Reading a minibinder interface on a La-type domain

The binder covers a patch of helices and connecting loops on its target, an HTH La-type RNA-binding domain-containing protein from Pancrustacea. All structures and outcomes here are computed rather than measured, so real binding may differ.

Target sequence: MSENVNNTSATSPGGEVPVDRLKHALAAQLEYYFSRENLANDAYLVSQMDGDQYVPIWTVANFNQIKKLTTDIKLITEVLKESPNVDDEEMRVRPSHKRCIVILREIDGSTPVDEVRAIFADESLPKILSCEFAHNNVWYITFESDDDAQRAYHYVRDNVKEYKVRLD

Starting binder, with 66 residues: MKEDDKFVLKEKPGYIQAEDEDGPLLRLYKKGNKLFLKMPVFEKPMKSLEEFIEYMRKVQKDKENN

Predicted starting complex, target first:
Amino acid sequence: MSENVNNTSATSPGGEVPVDRLKHALAAQLEYYFSRENLANDAYLVSQMDGDQYVPIWTVANFNQIKKLTTDIKLITEVLKESPNVDDEEMRVRPSHKRCIVILREIDGSTPVDEVRAIFADESLPKILSCEFAHNNVWYITFESDDDAQRAYHYVRDNVKEYKVRLD
Amino acid sequence: MKEDDKFVLKEKPGYIQAEDEDGPLLRLYKKGNKLFLKMPVFEKPMKSLEEFIEYMRKVQKDKENN
């Protein structure tokens, strides 16, 4: 992936890279940095976050993998504003943590947790981060990302007719 | 400190601050006889100054690989 964007500059007057392809590549790289996988392993990015998990956009713009795509901070900001995976404010950006929860309804709170976890035990599904009973026969199943939660939601909705399910 | 370390440690009242050419990075706090890496979201216990230095080497590596 990074080799496909190596040495390419979207801001070059002599290089005609379609803006849509550049924005797509830029979005993919930015979404990777703010993914839970990268945040679990990238000690530098985490060290640059403030108490609300915001990091300056210029910090991200100085990443080597971003500079290989563009040095245009206005374009980077535009792509970040359009991304559902991040929140932005005052030239700062953070990962969006919403929509990682699948809600199961009408499951009695006395149900063993292992039985509720087993609903998502299929090998094709992402791993559960947590499985908790709330109340009113409602259970919260937390996944690492919005994509993971959506895959699990669709699986249960399509293949497990016993339960009512929705995304948070 | 090793020759490849691009960060320095500065002693401050109550903590040690790691910095590089772009400014402050992280702080190592002392609470009693124990050491803690202070992160914005949580505190991480450290066994020693040496463990903090190794953590800072990871921070430097991740910065360079980004």

At the start, the binder's helix lies against target residues Asn41 to Tyr44, while its strands and a loop meet target Val46, Ser47, Met49 and Asp50. Its tail reaches target Tyr33 and Phe63 to Gln65. Each variant is compared with the baseline, the best design so far, and every mutation is in the binder.

Imagine a variant that differs only by Tyr55Phe, in the helix. How would its affinity compare?

Result: Lower predicted affinity, so the baseline stays. Tyr55 packs against target Ala43, but the variant cannot be placed with confidence. Only a hydroxyl is removed, which suggests that this group matters, though the contacts do not show why.

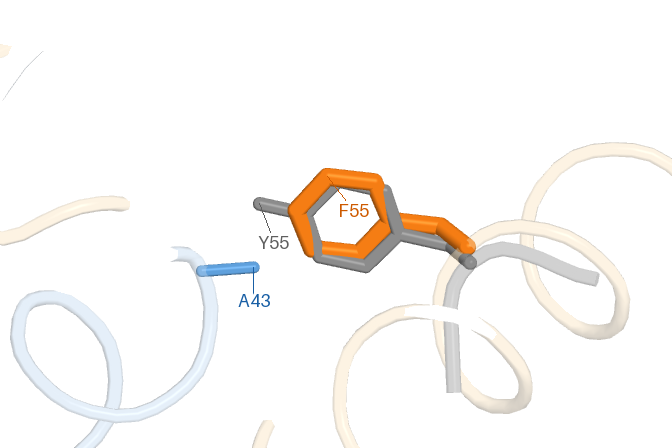
Tyr55Phe beside target Ala43, with the old side chain gray, the new one orange and target residues blue. Dashes in these pictures mark polar contacts in a single prediction; a bond that most other predictions lack is treated as absent in the text.

Should the helix mutation Lys63Asn be a priority?

Result: No, predicted binding falls sharply. Lys63 rests against target Tyr44, and the variant has no reliable pose. Asparagine may be too short to replace the methylene chain that lysine can lay along an aromatic ring.

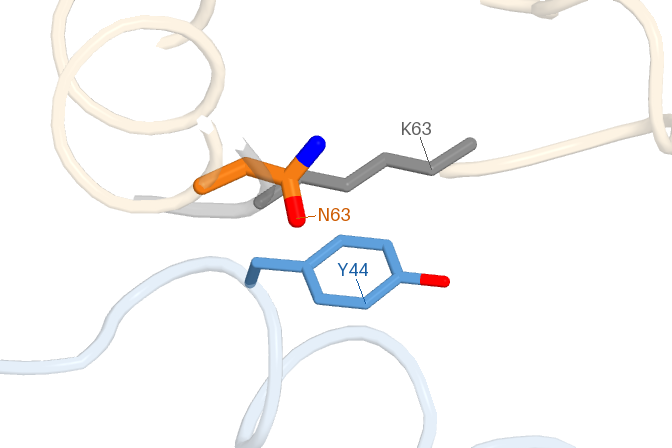
Lys63Asn near target Tyr44, with the variant laid onto the earlier pose.

Is Asp62Asn, also in the helix, favourable or unfavourable?

Result: Favourable in the prediction, and it becomes the baseline. Asp62 hydrogen-bonds to the backbone of target Ala43 but presses against the like charge of target Asp42. Asn62 keeps the bond and the packing, adds a bond to the target's Asn41 backbone and touches target Tyr44, while binder Lys58 loses its bond to that backbone. The neutral amide probably helps by removing repulsion and supplying a hydrogen-bond donor.

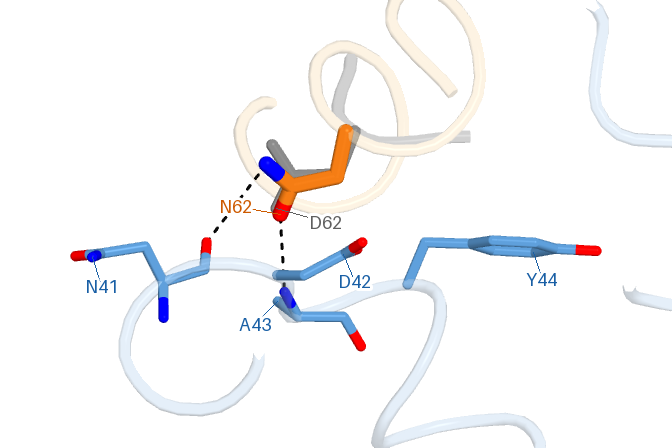
Asp62Asn with target Asn41, Asp42, Ala43 and Tyr44.

Would Val59Phe make the binder hold the target any differently?

Result: Yes, it is predicted to bind much more weakly. Val59 sits on the helix against target Ala43 and Tyr44. With phenylalanine no convincing complex forms, perhaps because the ring overfills a space suited to valine.

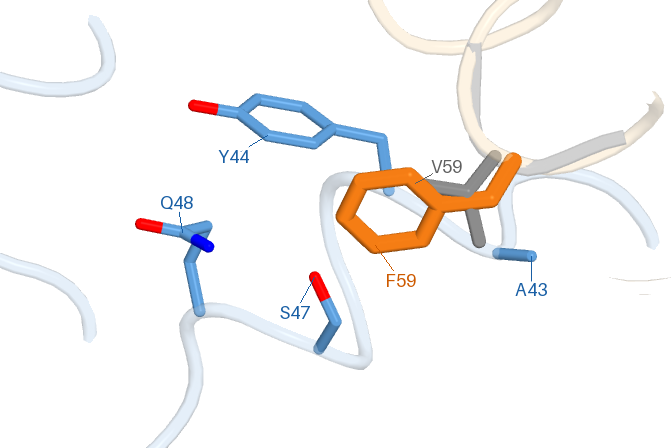
Val59Phe, laid onto the earlier pose, near target Ala43, Tyr44, Ser47 and Gln48.

What is the effect of Lys63Arg on binding?

Result: Strongly negative, as modelled. The baseline's contact with target Tyr44 gives way to an uncertain pose. Arginine keeps the positive charge, so charge alone seems insufficient, and lysine's slender shape may be what fits.

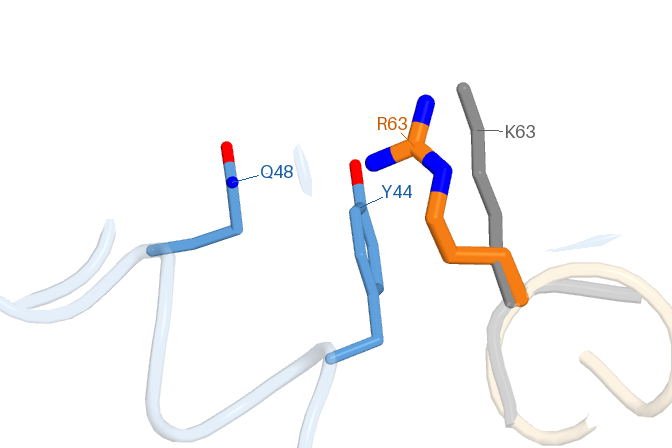
Lys63Arg, laid onto the earlier pose, near target Tyr44 and Gln48.

How would affinity compare with Lys58Pro as the only change?

Result: Predicted affinity is far lower. Lys58 packs on target Ala43, whereas the variant finds no dependable placement. Proline lacks a backbone NH and probably distorts the helix that carries so much of the interface.

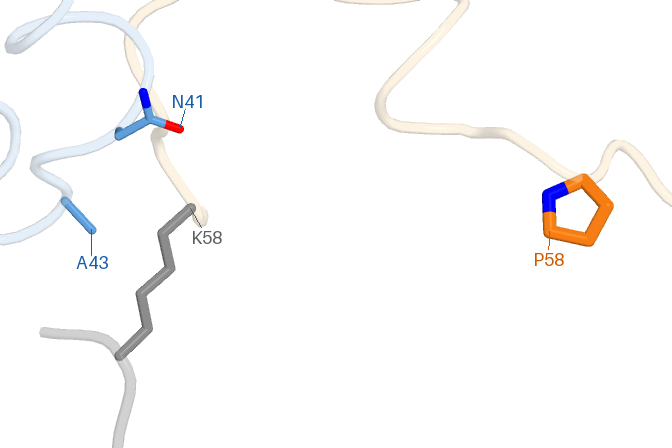
Lys58Pro, laid onto the earlier pose, near target Asn41 and Ala43.

Is Asn66Phe, at the tip of the tail, worth prioritizing?

Result: No, computed binding drops steeply. Asn66 packs against target Tyr33 and Phe63 and hydrogen-bonds to target Asp42, while its backbone bonds to target Tyr33, Asn64 and Gln65. The variant's position is uncertain. Despite the aromatic neighbours, phenylalanine is probably too bulky, and its ring cannot replace the bond to Asp42.

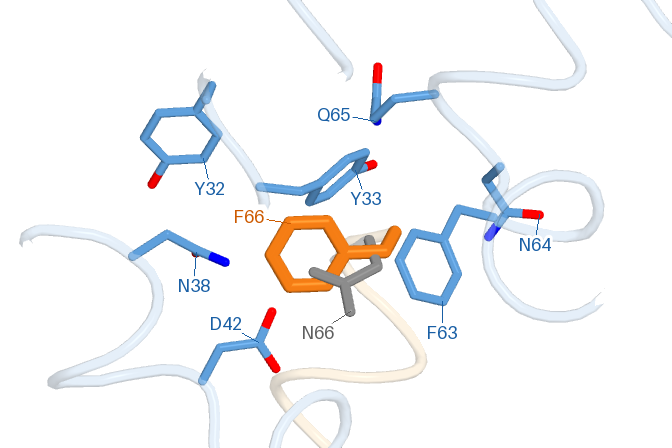
Asn66Phe, laid onto the earlier pose, among target residues including Tyr33, Asp42 and Phe63.

Does Asn62Met count as favourable or unfavourable?

Result: Very unfavourable in the prediction. Asn62 bonds to the backbone of target Asn41 and Ala43, and with methionine no trustworthy pose remains. Removing the negative charge is apparently not enough: the site seems to need a short, polar side chain.

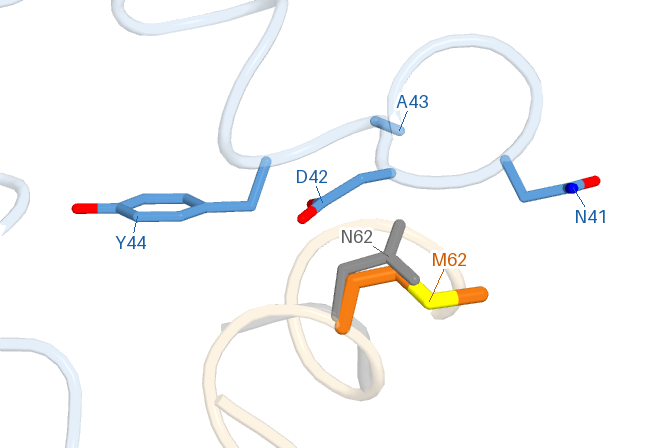
Asn62Met, laid onto the earlier pose, with target Asn41, Asp42, Ala43 and Tyr44.

Would Met39Phe, in the fourth strand, alter binding?

Result: Yes, predicted binding is much weaker. Met39 lies against target Val46 and Ser47 in this baseline, but the variant does not dock convincingly. A large, rigid ring may not fit where a flexible chain does.

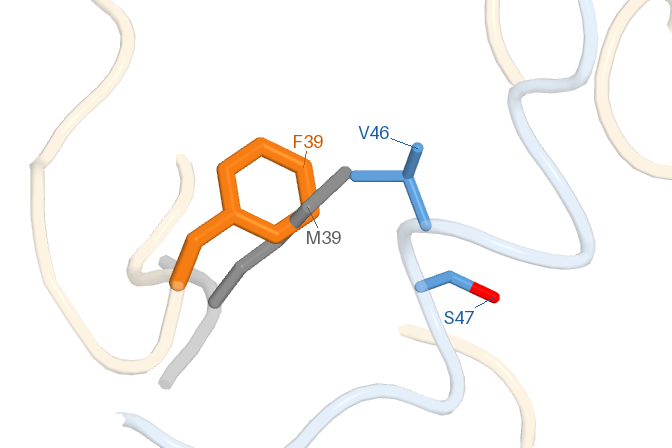
Met39Phe, laid onto the earlier pose, near target Val46 and Ser47.

What effect does Asn66Lys have?

Result: A negative one on predicted binding. Lysine trades asparagine's hydrogen bond to target Asp42 for a salt bridge, keeps the aromatic packing and backbone bonds to target Asn64 and Gln65, and also touches target Tyr44. The backbone bond to target Tyr33 disappears, as does binder Glu64's to target Asn64. The charge pairing apparently cannot make up for a poorer fit.

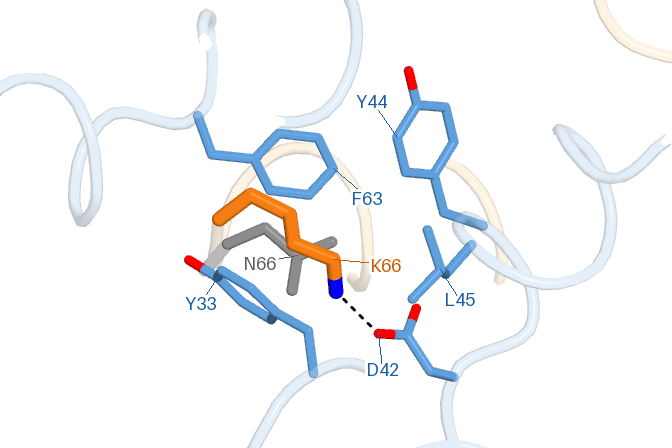
Asn66Lys with target Tyr33, Asp42, Tyr44, Leu45 and Phe63.

Suppose the only difference is Val59Ala. How does affinity compare?

Result: It is expected to be much lower. Valine packs on target Ala43 and Tyr44, while alanine gives no settled pose and probably leaves a gap. With both a larger and a smaller residue faring badly, this position appears to demand a close size match.

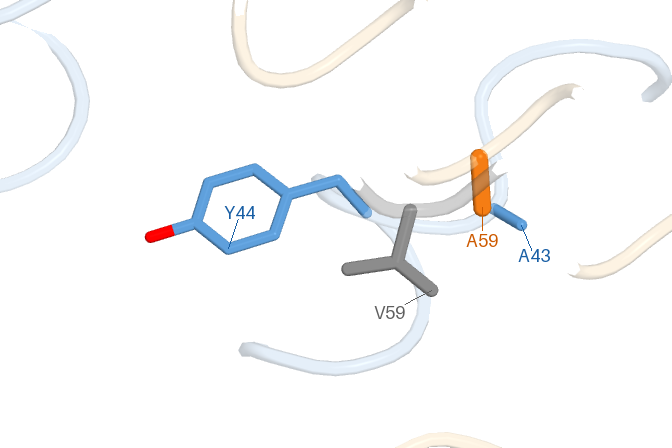
Val59Ala beside target Ala43 and Tyr44.

Should the loop mutation Val41Asn get priority?

Result: Yes, predicted binding rises greatly, and this is the new baseline. Valine packs on target Gly51, whereas asparagine only grazes target Gly51 and Gln53. Elsewhere, binder Leu25 comes to rest on target Tyr44. A polar side chain may suit this loop better, but these contacts do not readily explain so large a gain.

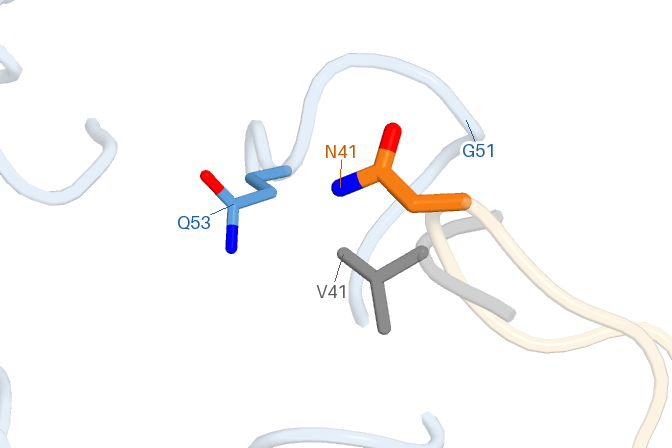
Val41Asn near target Gly51 and Gln53, with the old binder laid onto the new pose.

Is the helix mutation Glu51Asp favourable or unfavourable?

Result: Neither; the prediction is about neutral and the baseline stays. Neither acid holds a lasting contact with the target. Binder Glu64 loses its backbone bond to target Asn64, at no evident cost.

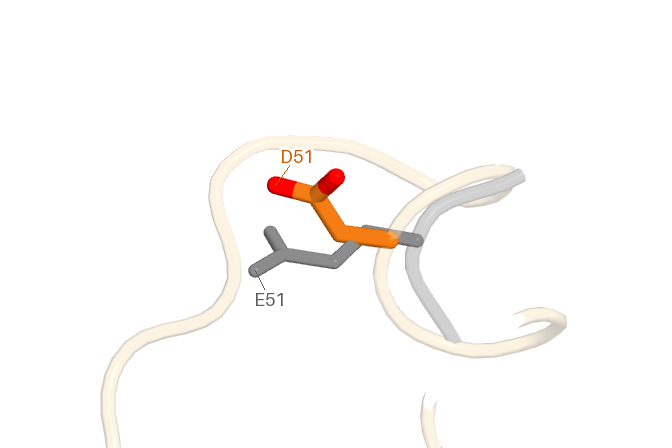
Glu51Asp, with no target residue close enough to draw.

Would Met39Thr change how the binder binds?

Result: Yes, it is predicted to bind more strongly and is carried forward. Met39 by now only brushes target Val46, and Thr39 has no persistent target contact. However, binder Asn41 gains hydrogen bonds to the backbone of target Met49 and Asp50, and binder Phe42 packs on target Val46, while binder Pro40 leaves target Met49. The smaller, strand-friendly threonine may let the neighbouring loop settle against the target.

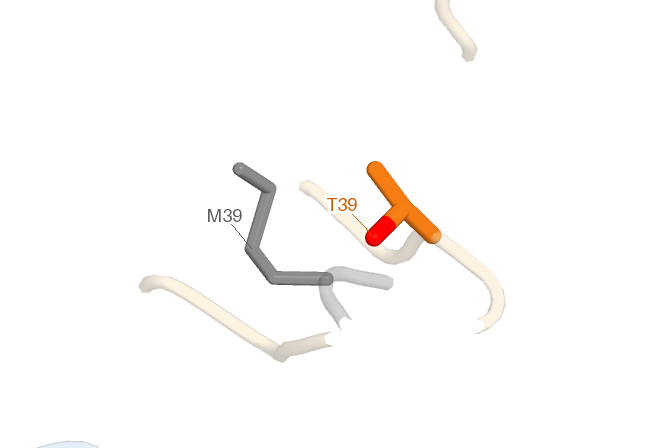
Met39Thr, with the old binder laid onto the new pose and no target residue close enough to draw.

What does Glu43Asp, in the fifth strand, do to binding?

Result: The modelled effect is negative, so it is not kept. Neither residue steadily touches the target, yet binder Asn41 loses its bond to the backbone of target Met49. Aspartate is less suited to strands and may unsettle the adjacent loop.

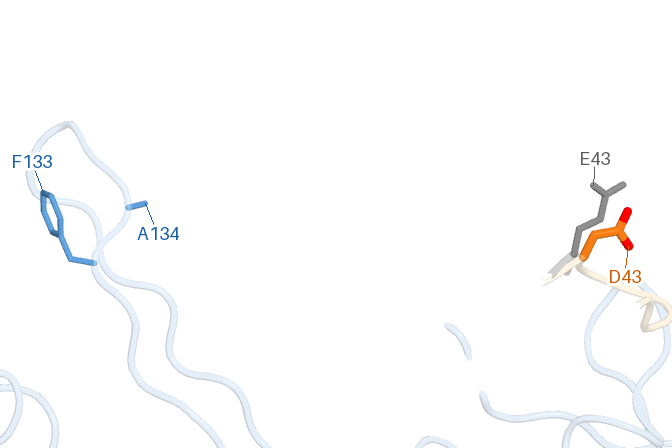
Glu43Asp with target Phe133 and Ala134.

How would a variant carrying Lys58Arg compare in affinity?

Result: Predicted affinity is roughly unchanged, and lysine stays. Both side chains pack on target Ala43. Unlike proline, both are long and comfortable in a helix, which may be all this position requires.

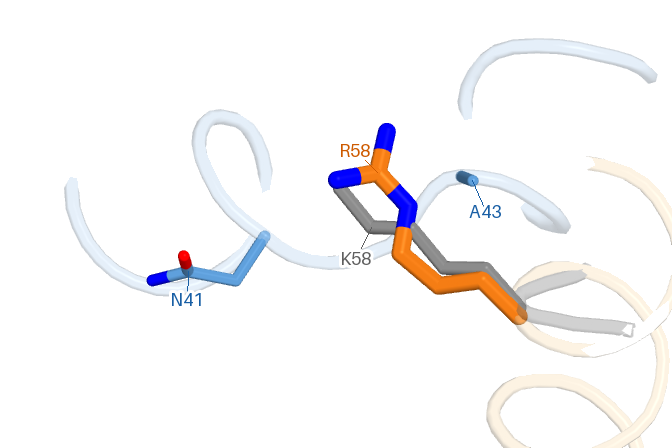
Lys58Arg near target Asn41 and Ala43.

Does Asn66Trp deserve priority?

Result: No, predicted binding falls a long way. Asparagine's network around target Tyr33, Asp42 and Phe63 gives way to an unreliable pose. As with phenylalanine, the ring system is probably too large for the site.

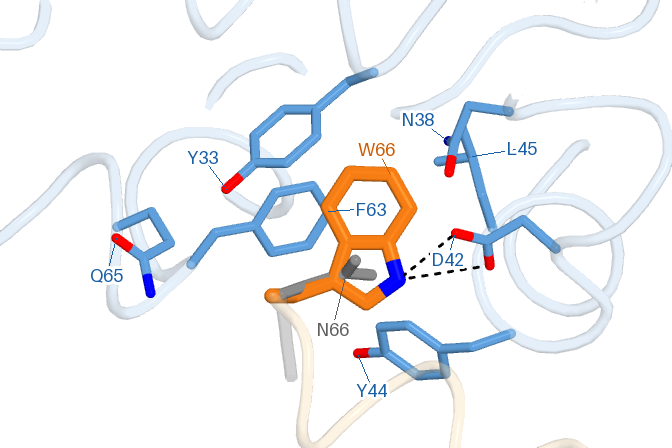
Asn66Trp among target residues including Tyr33, Asp42, Tyr44 and Phe63.

On the present baseline, which includes Thr39, is Glu51Asp favourable or unfavourable?

Result: Again it looks neutral in the prediction and is not adopted. Both acids lack a steady target contact, so shortening this side chain seems to matter little.

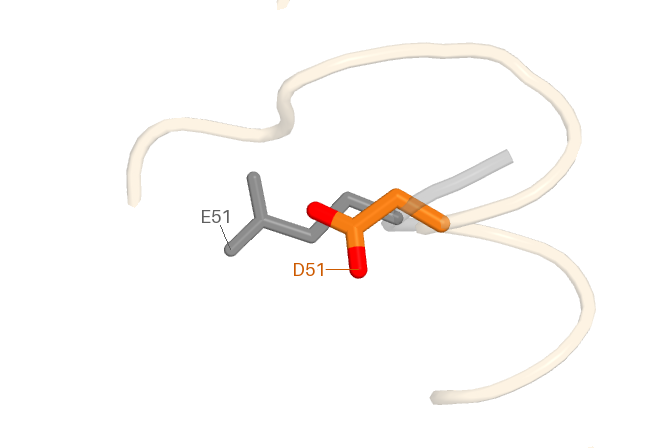
Glu51Asp on the Thr39 baseline, with no target residue close enough to draw.

Would Asn66His leave binding any different?

Result: Yes, it is predicted to be far weaker. Histidine retains asparagine's backbone bonds, its hydrogen bond to target Asp42 and its packing on target Tyr33 and Phe63, and it adds contact with target Tyr44. The contacts do not explain the drop, although every replacement tried here is larger than asparagine.

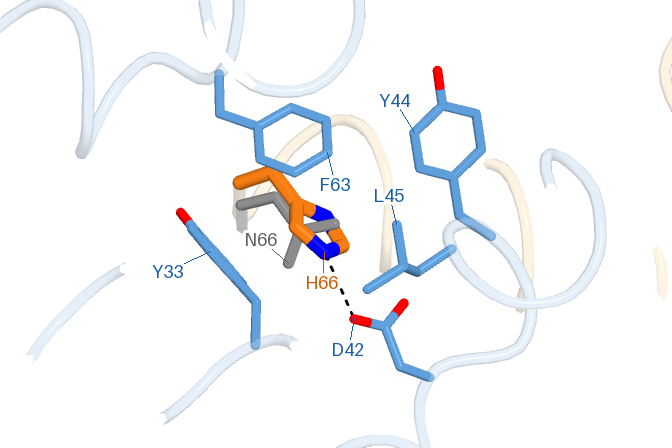
Asn66His with target Tyr33, Asp42, Tyr44, Leu45 and Phe63.

The best design overall carries Met39Thr + Val41Asn + Asp62Asn. It is predicted to bind far better than the starting binder, with a confidently modelled interface.

Final sequence: MKEDDKFVLKEKPGYIQAEDEDGPLLRLYKKGNKLFLKTPNFEKPMKSLEEFIEYMRKVQKNKENN

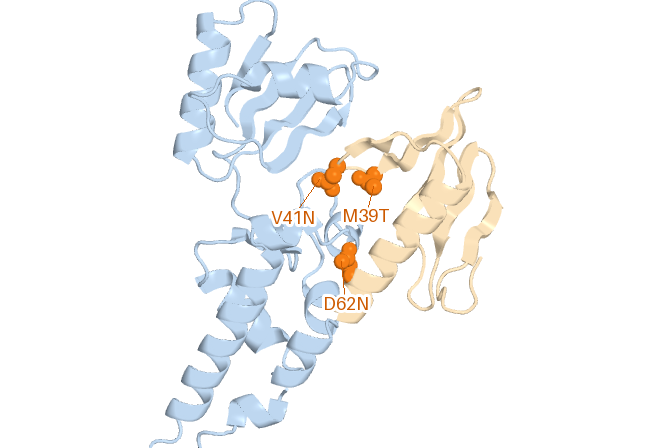
The final complex, with the target pale blue, the binder pale orange and side chains that differ from the start as orange spheres.

The predictions favor a closely fitted binder helix over target Ala43 and Tyr44. It needs tyrosine at binder position 55, a valine-sized hydrophobic group at 59 and lysine at 63, while 58 accepts lysine or arginine. Binder Leu25 and Leu26 add packing on target Tyr44 and Ser47, though neither is varied here.

They also favor small, neutral amides at the polar sites. Binder Asn62 bonds to the target backbone beside Asp42, and binder Asn66 bonds to Asp42 itself while nestling against target Tyr33 and Phe63. Binder Asn41 reaches the backbone of target Met49 and Asp50 once threonine occupies binder position 39, which also brings binder Phe42 onto target Val46.

The predictions argue against a negative charge or methionine at binder position 62, proline at 58, phenylalanine at 39 or 59, alanine at 59 and larger residues at 66. Even conservative swaps at binder positions 43, 55 and 63 lower predicted binding, whereas 51 tolerates either acid.